User: Which surface does this 67-residue minibinder cover on the RTX toxin-activating lysine-acyltransferase from Burkholderiaceae?

Target: MTTPTNTEQLARFAAEQAQRVIKKIPLLGPVSWLMMNNPSTRHAFFADLEWRVMPPLVLEQAKLYMKGEMPTAFVTWACLSEAVIERYMRPPFHLAPGDWKSGDQVFLIDLIAPYGGASEVLADLRQTALAGRVIHQVAPETSSSATVITV

Starting binder: MSAREVLDNIDEYFELLLRLGKYDSEAASVLRFFGPSPKEQKRKFRWLVELFAAADADDDDDDDRRR

Structure prediction before any mutation:
């Protein structure tokens, strides 16, 4: 039950959100190429892009590295609350859309560098997008347990 | 209009958006972008709103200085 003003606001709101996705669609080509050439991601389902790749792209919590026209690496991170960290550390080790920007603790989620250079990517992140931030990572111990390390 | 308000009332806002799409070309275009059916359109709309709902909560919870 809304007024004409709320109706106009709803259309504009929806269009603005759609544009956030549209702006990132061109990045799926190079990202998919990197995932295809990476053993741990080459067997992912196409549907996994929706929970694994699009959220950090839309939230600008991702970075794509290029050498000329060649994609070389792709990295994503999340900013997590303590409650989300506790859930994320249990199976299935996934983040829901709302989890990616739930708090202040930075977690490295994916680092895809099939040709090497992962340490250079991390060094760049520490100097640019994540300057001054402690970067954590979930390290699996078993199929049902994990620990948090500092990267 | 905030992502938190939309998410909390997602059924109502999506039904309004769907109805608006019959008359407004921008709404129709956006719905088509979200998916080929109302079911898929709603799923994608909710997905996108969920991404930003936490950020809106930070703005609403600022009765003291930020912390």
């Amino acid at each position: 039950m809304t007024t004409p003003t709320n109706t106009e606001q709803l259309a504009r709101f929806a269009a603005e959100q759609a544009q956030r996705v549209i702006k990132k669609i061109p990045l799926l080509g190079p990202v998919s190429w990197l995932m295809m050439n990476n053993p741990s991601t080459r067997h992912a389902f196409f549907a996994d892009l929706e929970w694994r790749v699009m959220p950090p792209l839309v939230l600008e919590q991702a970075k794509l590295y290029m050498k000329g026209e060649m994609p070389t690496a792709f990295v994503t991170w999340a900013c997590l609350s303590e409650a989300v960290i506790e859930r994320y550390m249990r199976p299935p080790f996934h983040l829901a859309p709302g989890d990616w920007k739930s708090g202040d603790q930075v977690f490295l989620i994916d680092l895809i560098a099939p040709y090497g250079g992962a340490s250079e990517v991390l060094a760049d992140l520490r100097q640019t997008a994540l300057a001054g931030r402690v970067i954590h990572q979930v390290a699996p111990e078993t199929s049902s347990s994990a620990t948090v390390i500092t990267v | 209009m905030s992502a938190r308000e939309v998410l909390d009332n997602i059924d109502e806002y999506f039904e309004l958006l769907l109805r608006l799409g019959k008359y407004d070309s921008e709404a129709a275009s956006v719905l088509r972008f979200f998916g080929p059916s109302p079911k898929e359109q709603k799923r994608k709309f909710r997905w996108l709103v969920e991404l930003f709902a936490a950020a809106d909560a930070d703005d609403d919870d600022d009765d003291d200085r930020r912390r």

Advisor: It covers the target's N-terminal helix, including L10, F13, A14, A15, A18 and V21, and a neighboring patch around E50, P55, V58, L59 and P97. All structures and binding outcomes here are computed, not measured.

User: Round 1 makes two binder swaps, R43->K and A54->T. R43 forms a salt bridge with target E50, while A54 grazes target G98, K101 and S102. Where does this variant stand against the start?

Advisor: Level in predicted binding, so the start remains the running best. K43 loses the bridge and T54 rests on target K101. Either both changes matter little or they cancel.

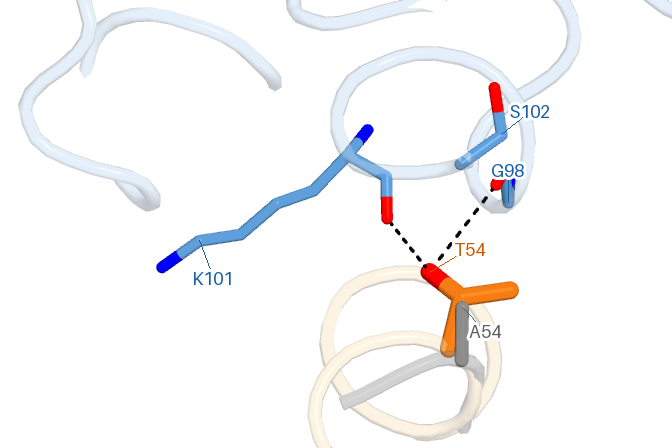
A54->T beside target G98, K101 and S102, with the old side chain gray, the new one orange and target residues blue. These views use one predicted model apiece and draw its polar contacts as dashes; the text follows the consensus of the predictions, so the two can differ.

User: Round 2 is F52->M. F52 lies against target R20, V58 and L59. Is binding stronger or weaker?

Advisor: Stronger, by prediction, and this becomes the running best. M52 keeps only the contact with target R20. A flexible chain may fit here more easily than a rigid ring, though the contacts alone don't explain the gain.

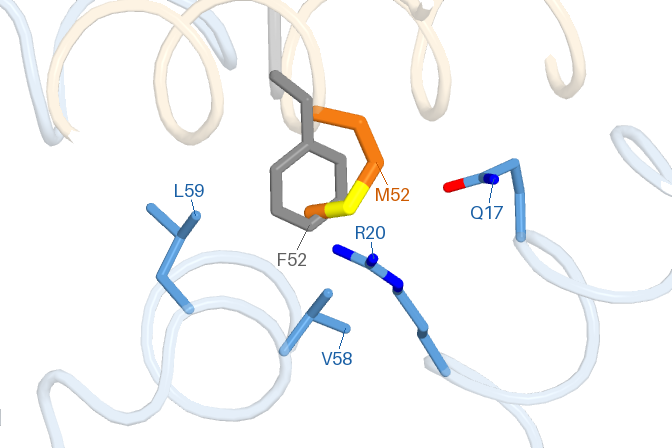
F52->M beside target Q17, R20, V58 and L59.

User: Round 3 tries Y13->V, where the tyrosine touches target L10. Improvement or regression?

Advisor: Neither; it is predicted to perform on par and isn't kept. V13 still meets target L10, so the ring seems unnecessary. Elsewhere, binder K44 loses its salt bridge to target E50.

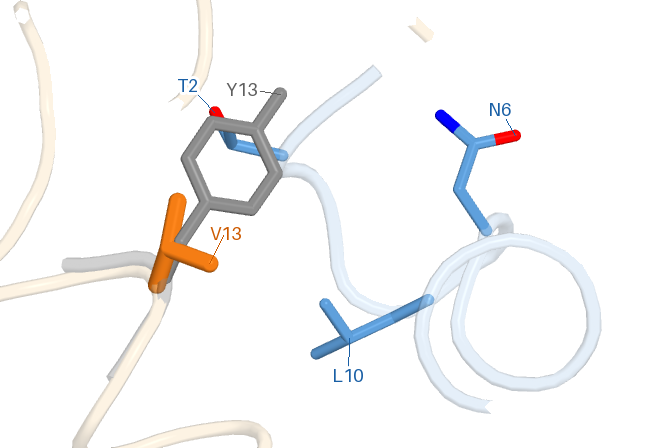
Y13->V beside target T2, N6 and L10.

User: Round 4 is V30->M. V30 sits on target A14 and A15. Is this a downgrade?

Advisor: Yes, a predicted downgrade. M30 touches the same alanines, but binder E26 comes off target A15. Alanines let a partner helix approach closely, so a longer side chain may crowd this spot.

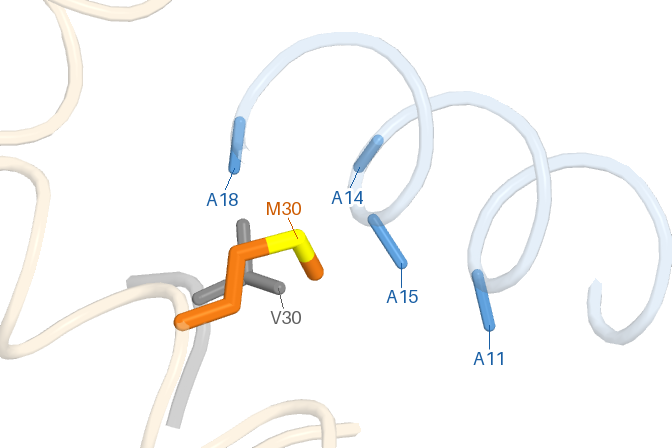
V30->M beside target A11, A14, A15 and A18.

User: Round 5 brings A3->W, where the alanine touches target F13. What is the impact on binding?

Advisor: Predicted strength decreases. W3 reaches target F13 and Q17. Some contacts form elsewhere, but binder V6, L17 and F34 lose target F13, A14 and A18, respectively. The bulky ring probably disturbs packing along the helix.

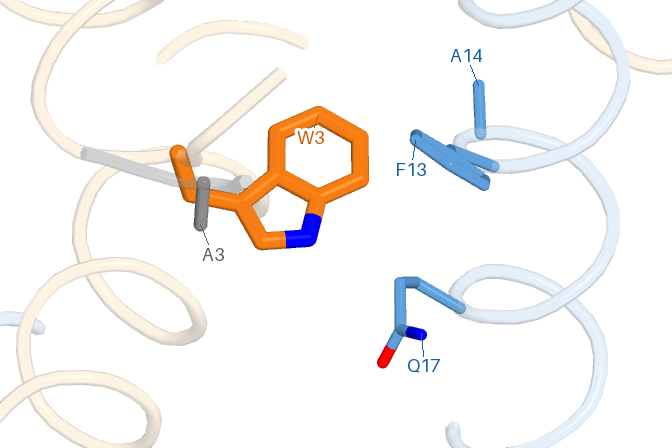
A3->W beside target F13, A14 and Q17.

User: Round 6 changes the binder's own E50, which brushes target P97 and G98. Where does E50->D stand?

Advisor: Level with the running best in the prediction, and not kept. D50 settles against target P97 with the same charge, apparently changing little.

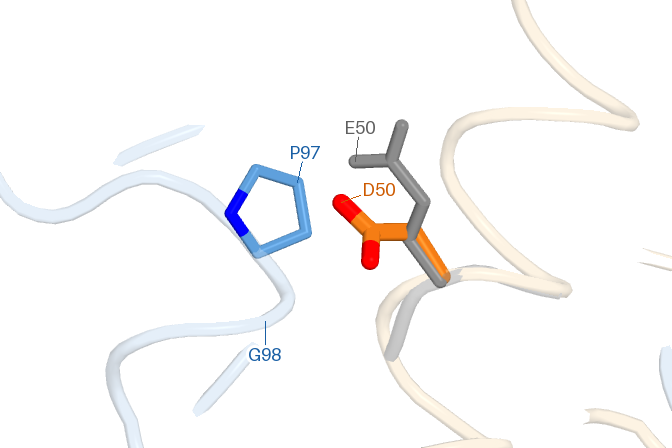
Binder E50->D beside target P97 and G98.

User: Round 7 pairs M1->F with V30->F. Binder M1 touches target N6, Q9, L10 and F13, and V30 touches target A14 and A15. Stronger or weaker?

Advisor: Much weaker, as modelled. F1 loses target N6 and F30 adds target A11, while binder A3 and E26 lose their contacts. Crowding at position 30 is plausible, but either swap could be responsible.

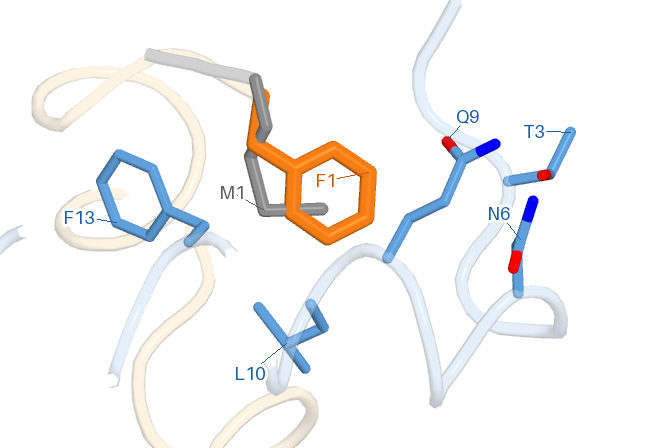
M1->F beside target N6, Q9, L10 and F13.

User: Round 8 combines V30->M, over target A14 and A15, with F45->S, where the ring meets target F13. Improvement or regression?

Advisor: A large predicted regression. Among other shifts, M30 adds target A18 and S45 holds no lasting contact. V30->M alone costs less, which suggests that binder F45 supplies aromatic packing a small polar serine cannot replace.

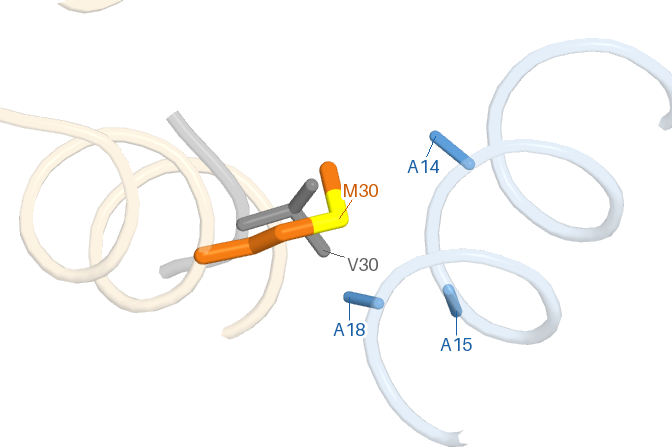
V30->M beside target A14, A15 and A18.

User: Round 9 has L16->I and L51->Y. L16 touches target T2, and L51 nestles among target P55, V58, L59 and P97. Should it count as a downgrade?

Advisor: Yes, binding is expected to weaken. I16 moves to target T7 and L10, Y51 keeps leucine's partners, and binder M1, L20 and E26 lose contacts. Tyrosine may be too bulky or polar for that greasy patch, though its effect isn't isolated.

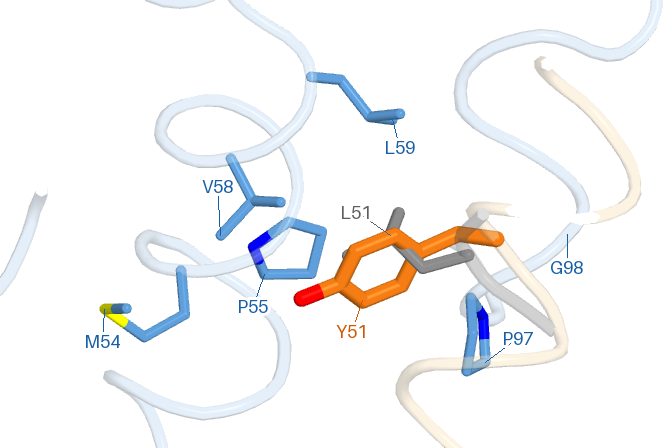
L51->Y beside target P55, V58, L59 and P97.

User: Round 10 is K44->V. The lysine forms a salt bridge with target E50. What happens to binding?

Advisor: Predicted strength is essentially unaffected, and the running best stays. V44 has no stable target contact, so this bridge looks dispensable, perhaps because binder R43 can pair with the same glutamate.

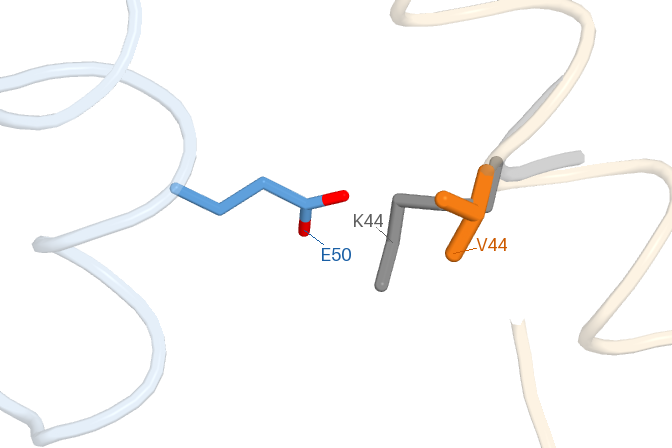
K44->V beside target E50.

User: Round 11 tries S2->D, where the serine just grazes target F13. Where does it stand?

Advisor: Level, as computed, so it isn't carried forward. D2 also only skims target F13, probably leaving its charge in solvent.

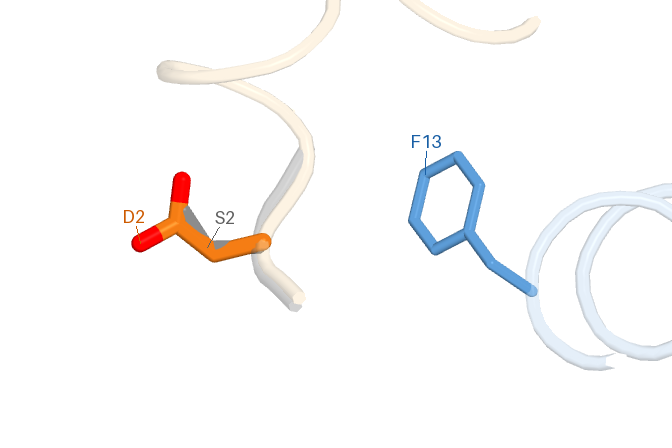
S2->D beside target F13.

User: Round 12 is E26->D. E26 leans on target A15. Stronger or weaker?

Advisor: Neither; predicted binding is about equal, and E26 stays. The shorter D26 loses steady contact with the target, suggesting that this contact contributes little.

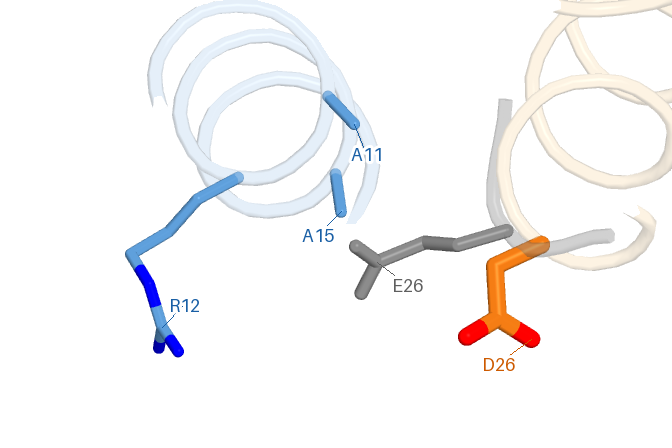
E26->D beside target A11, R12 and A15.

User: Round 13 reverses a charge with E12->R. E12 has no lasting target contact. Improvement or regression?

Advisor: Neither; it is modelled on par and isn't adopted. Binder R12 doesn't engage the target either, which likely explains the tolerance.

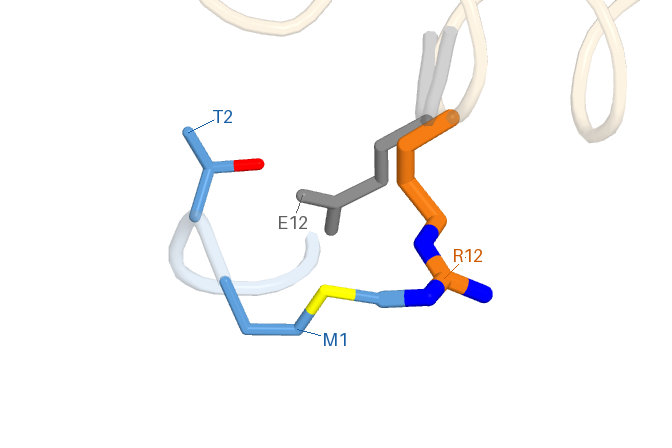
E12->R beside target M1 and T2.

User: Round 14 combines L20->A and D24->N. L20 rests on target T7 and A11, and D24 brushes target A11. Is this a downgrade?

Advisor: No, a predicted upgrade, and both swaps join the running best. A20 only grazes target T7, and N24 skims target E8 and A11. Farther away, binder W47 gains target V21 and binder M52 gains target Q17. Less bulk may let the binder settle, or removing a negative charge near target E8 may help. Neither swap is tested alone.

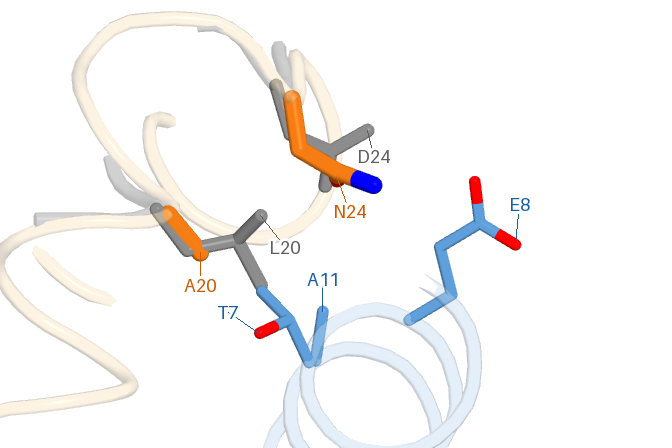
L20->A and D24->N beside target T7, E8 and A11.

User: Round 15 pairs V30->I with L51->W. V30 meets target A14 and A15, and L51 meets target P55, V58, L59 and P97. What is the impact?

Advisor: Predicted binding strength falls sharply. Both positions keep their partners, and W51 adds a hydrogen bond to the backbone of target P97. But the binder shifts: its W47 loses target V21 and a hydrogen bond to target E50's backbone, and its E40 approaches that like-charged glutamate. Extra bulk at either position may force the move.

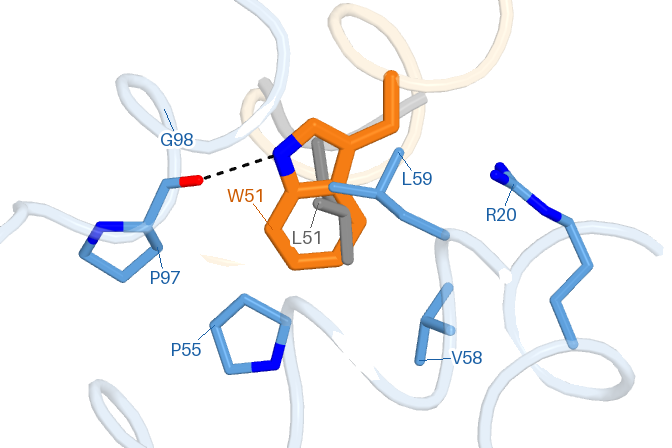
L51->W beside target P55, V58, L59 and P97.

User: Round 16 is S2->T, again where serine brushes target F13. How does it compare with the running best?

Advisor: Level in predicted binding, so S2 stays. Binder T2 hardly reaches target F13 either, and its extra methyl seems to add nothing.

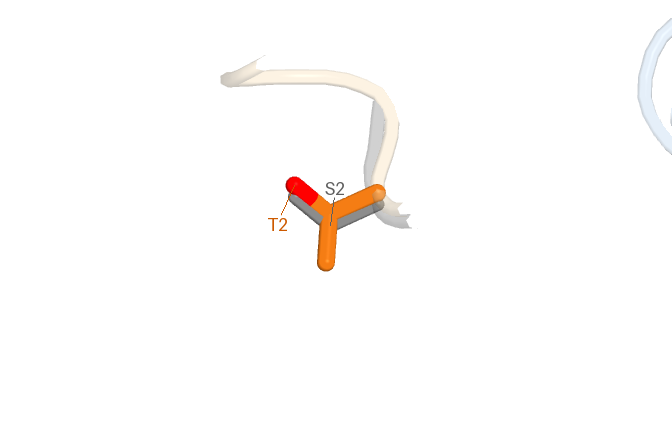
S2->T, with no target residue close enough to draw.

User: Round 17 tries Y13->N. Y13 lies on target L10. Stronger or weaker?

Advisor: About equal, by prediction, and not kept. N13 still touches target L10, which gains binder V6 and loses binder L17. As with valine, a smaller residue appears sufficient.

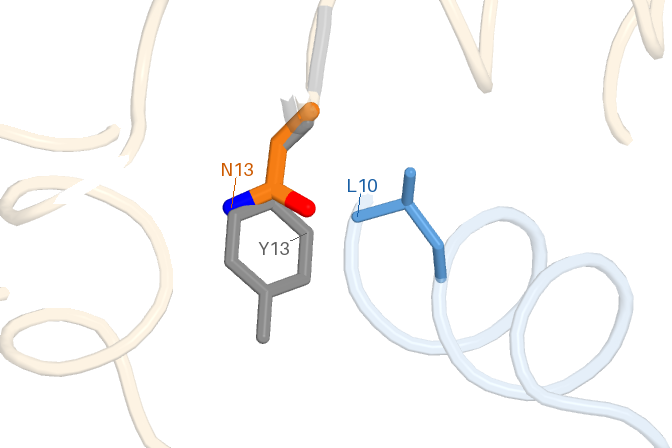
Y13->N beside target L10.

User: Round 18 brings L16->H and L17->K. L16 grazes target T7 and L10, while L17 presses on target L10 and A14. Improvement or regression?

Advisor: A large predicted regression. H16 has no steady contact, and K17 moves to target N6, with a backbone hydrogen bond to target T7. Binder V6 also loses target F13. Charged lysine probably suits leucine's nonpolar site poorly, though histidine may share the blame.

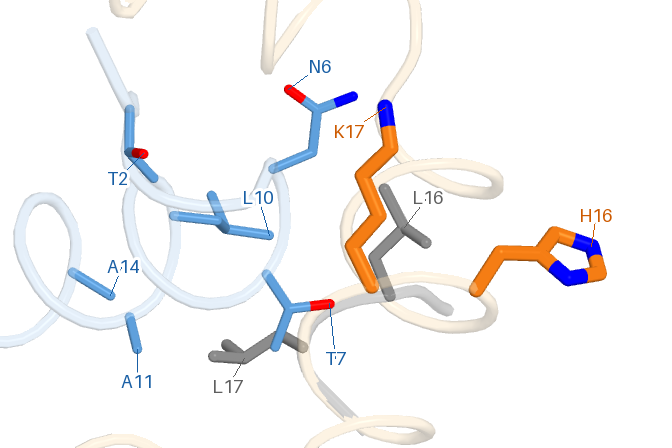
L16->H and L17->K beside target N6, T7, L10 and A14.

User: Round 19 is R67->Q. R67 has no stable target contact. Is it a downgrade?

Advisor: No, the prediction is a lateral move, and R67 stays. Q67 is likewise unengaged, so this end of the tail seems to matter little.

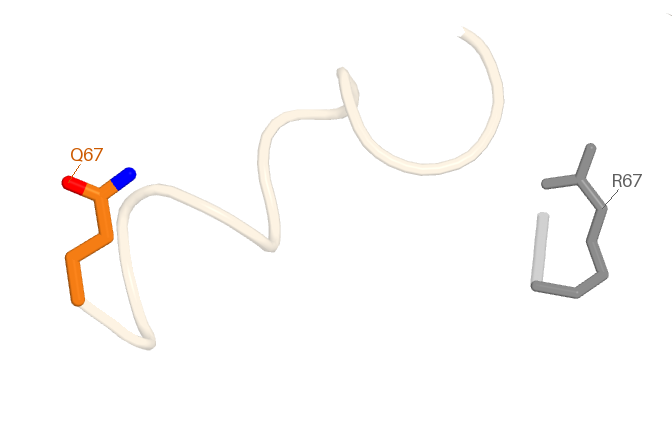
R67->Q, with the old binder laid onto the new pose and no target residue close enough to draw.

User: Which design is best overall?

Advisor: The one from round 14, carrying F52->M, L20->A and D24->N. It is predicted to bind better than the start, with a confidently modelled interface.

Final binder: MSAREVLDNIDEYFELLLRAGKYNSEAASVLRFFGPSPKEQKRKFRWLVELMAAADADDDDDDDRRR

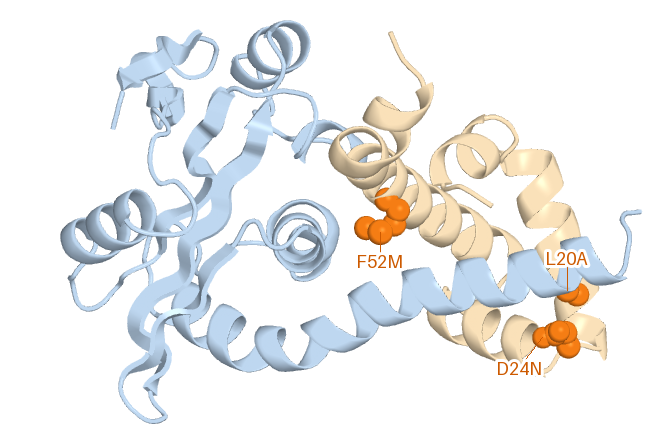
The final complex, with the target pale blue, the binder pale orange and the side chains changed by L20->A, D24->N and F52->M as orange spheres.

User: What does this target want from a binder?

Advisor: The predictions favor a closely fitted hydrophobic face. Along the target's first helix, binder M1, A3 and V6 gather around target F13, binder L17 covers target L10 and A14, and binder F33 and F34 cover target A18. Binder W47 and L51 hold the patch around target P55 and P97. The roles of binder F33, F34 and W47 rest on contacts alone, since none is swapped. Binder F45 also seems worth keeping, though it has no steady contact in the final design.

On the binder, the predictions favor alanine at 3, valine at 30, flexible methionine at 52, alanine at 20 together with asparagine at 24, and probably leucine at 17 and 51. Positions 2, 12, 13, 26, 44, 50 and 67 tolerate the swaps tried without gain. Avoid added bulk at 3 and 30 and, less certainly because the swaps come in pairs, large rings at 51, charge at 17 and a small polar residue at 45.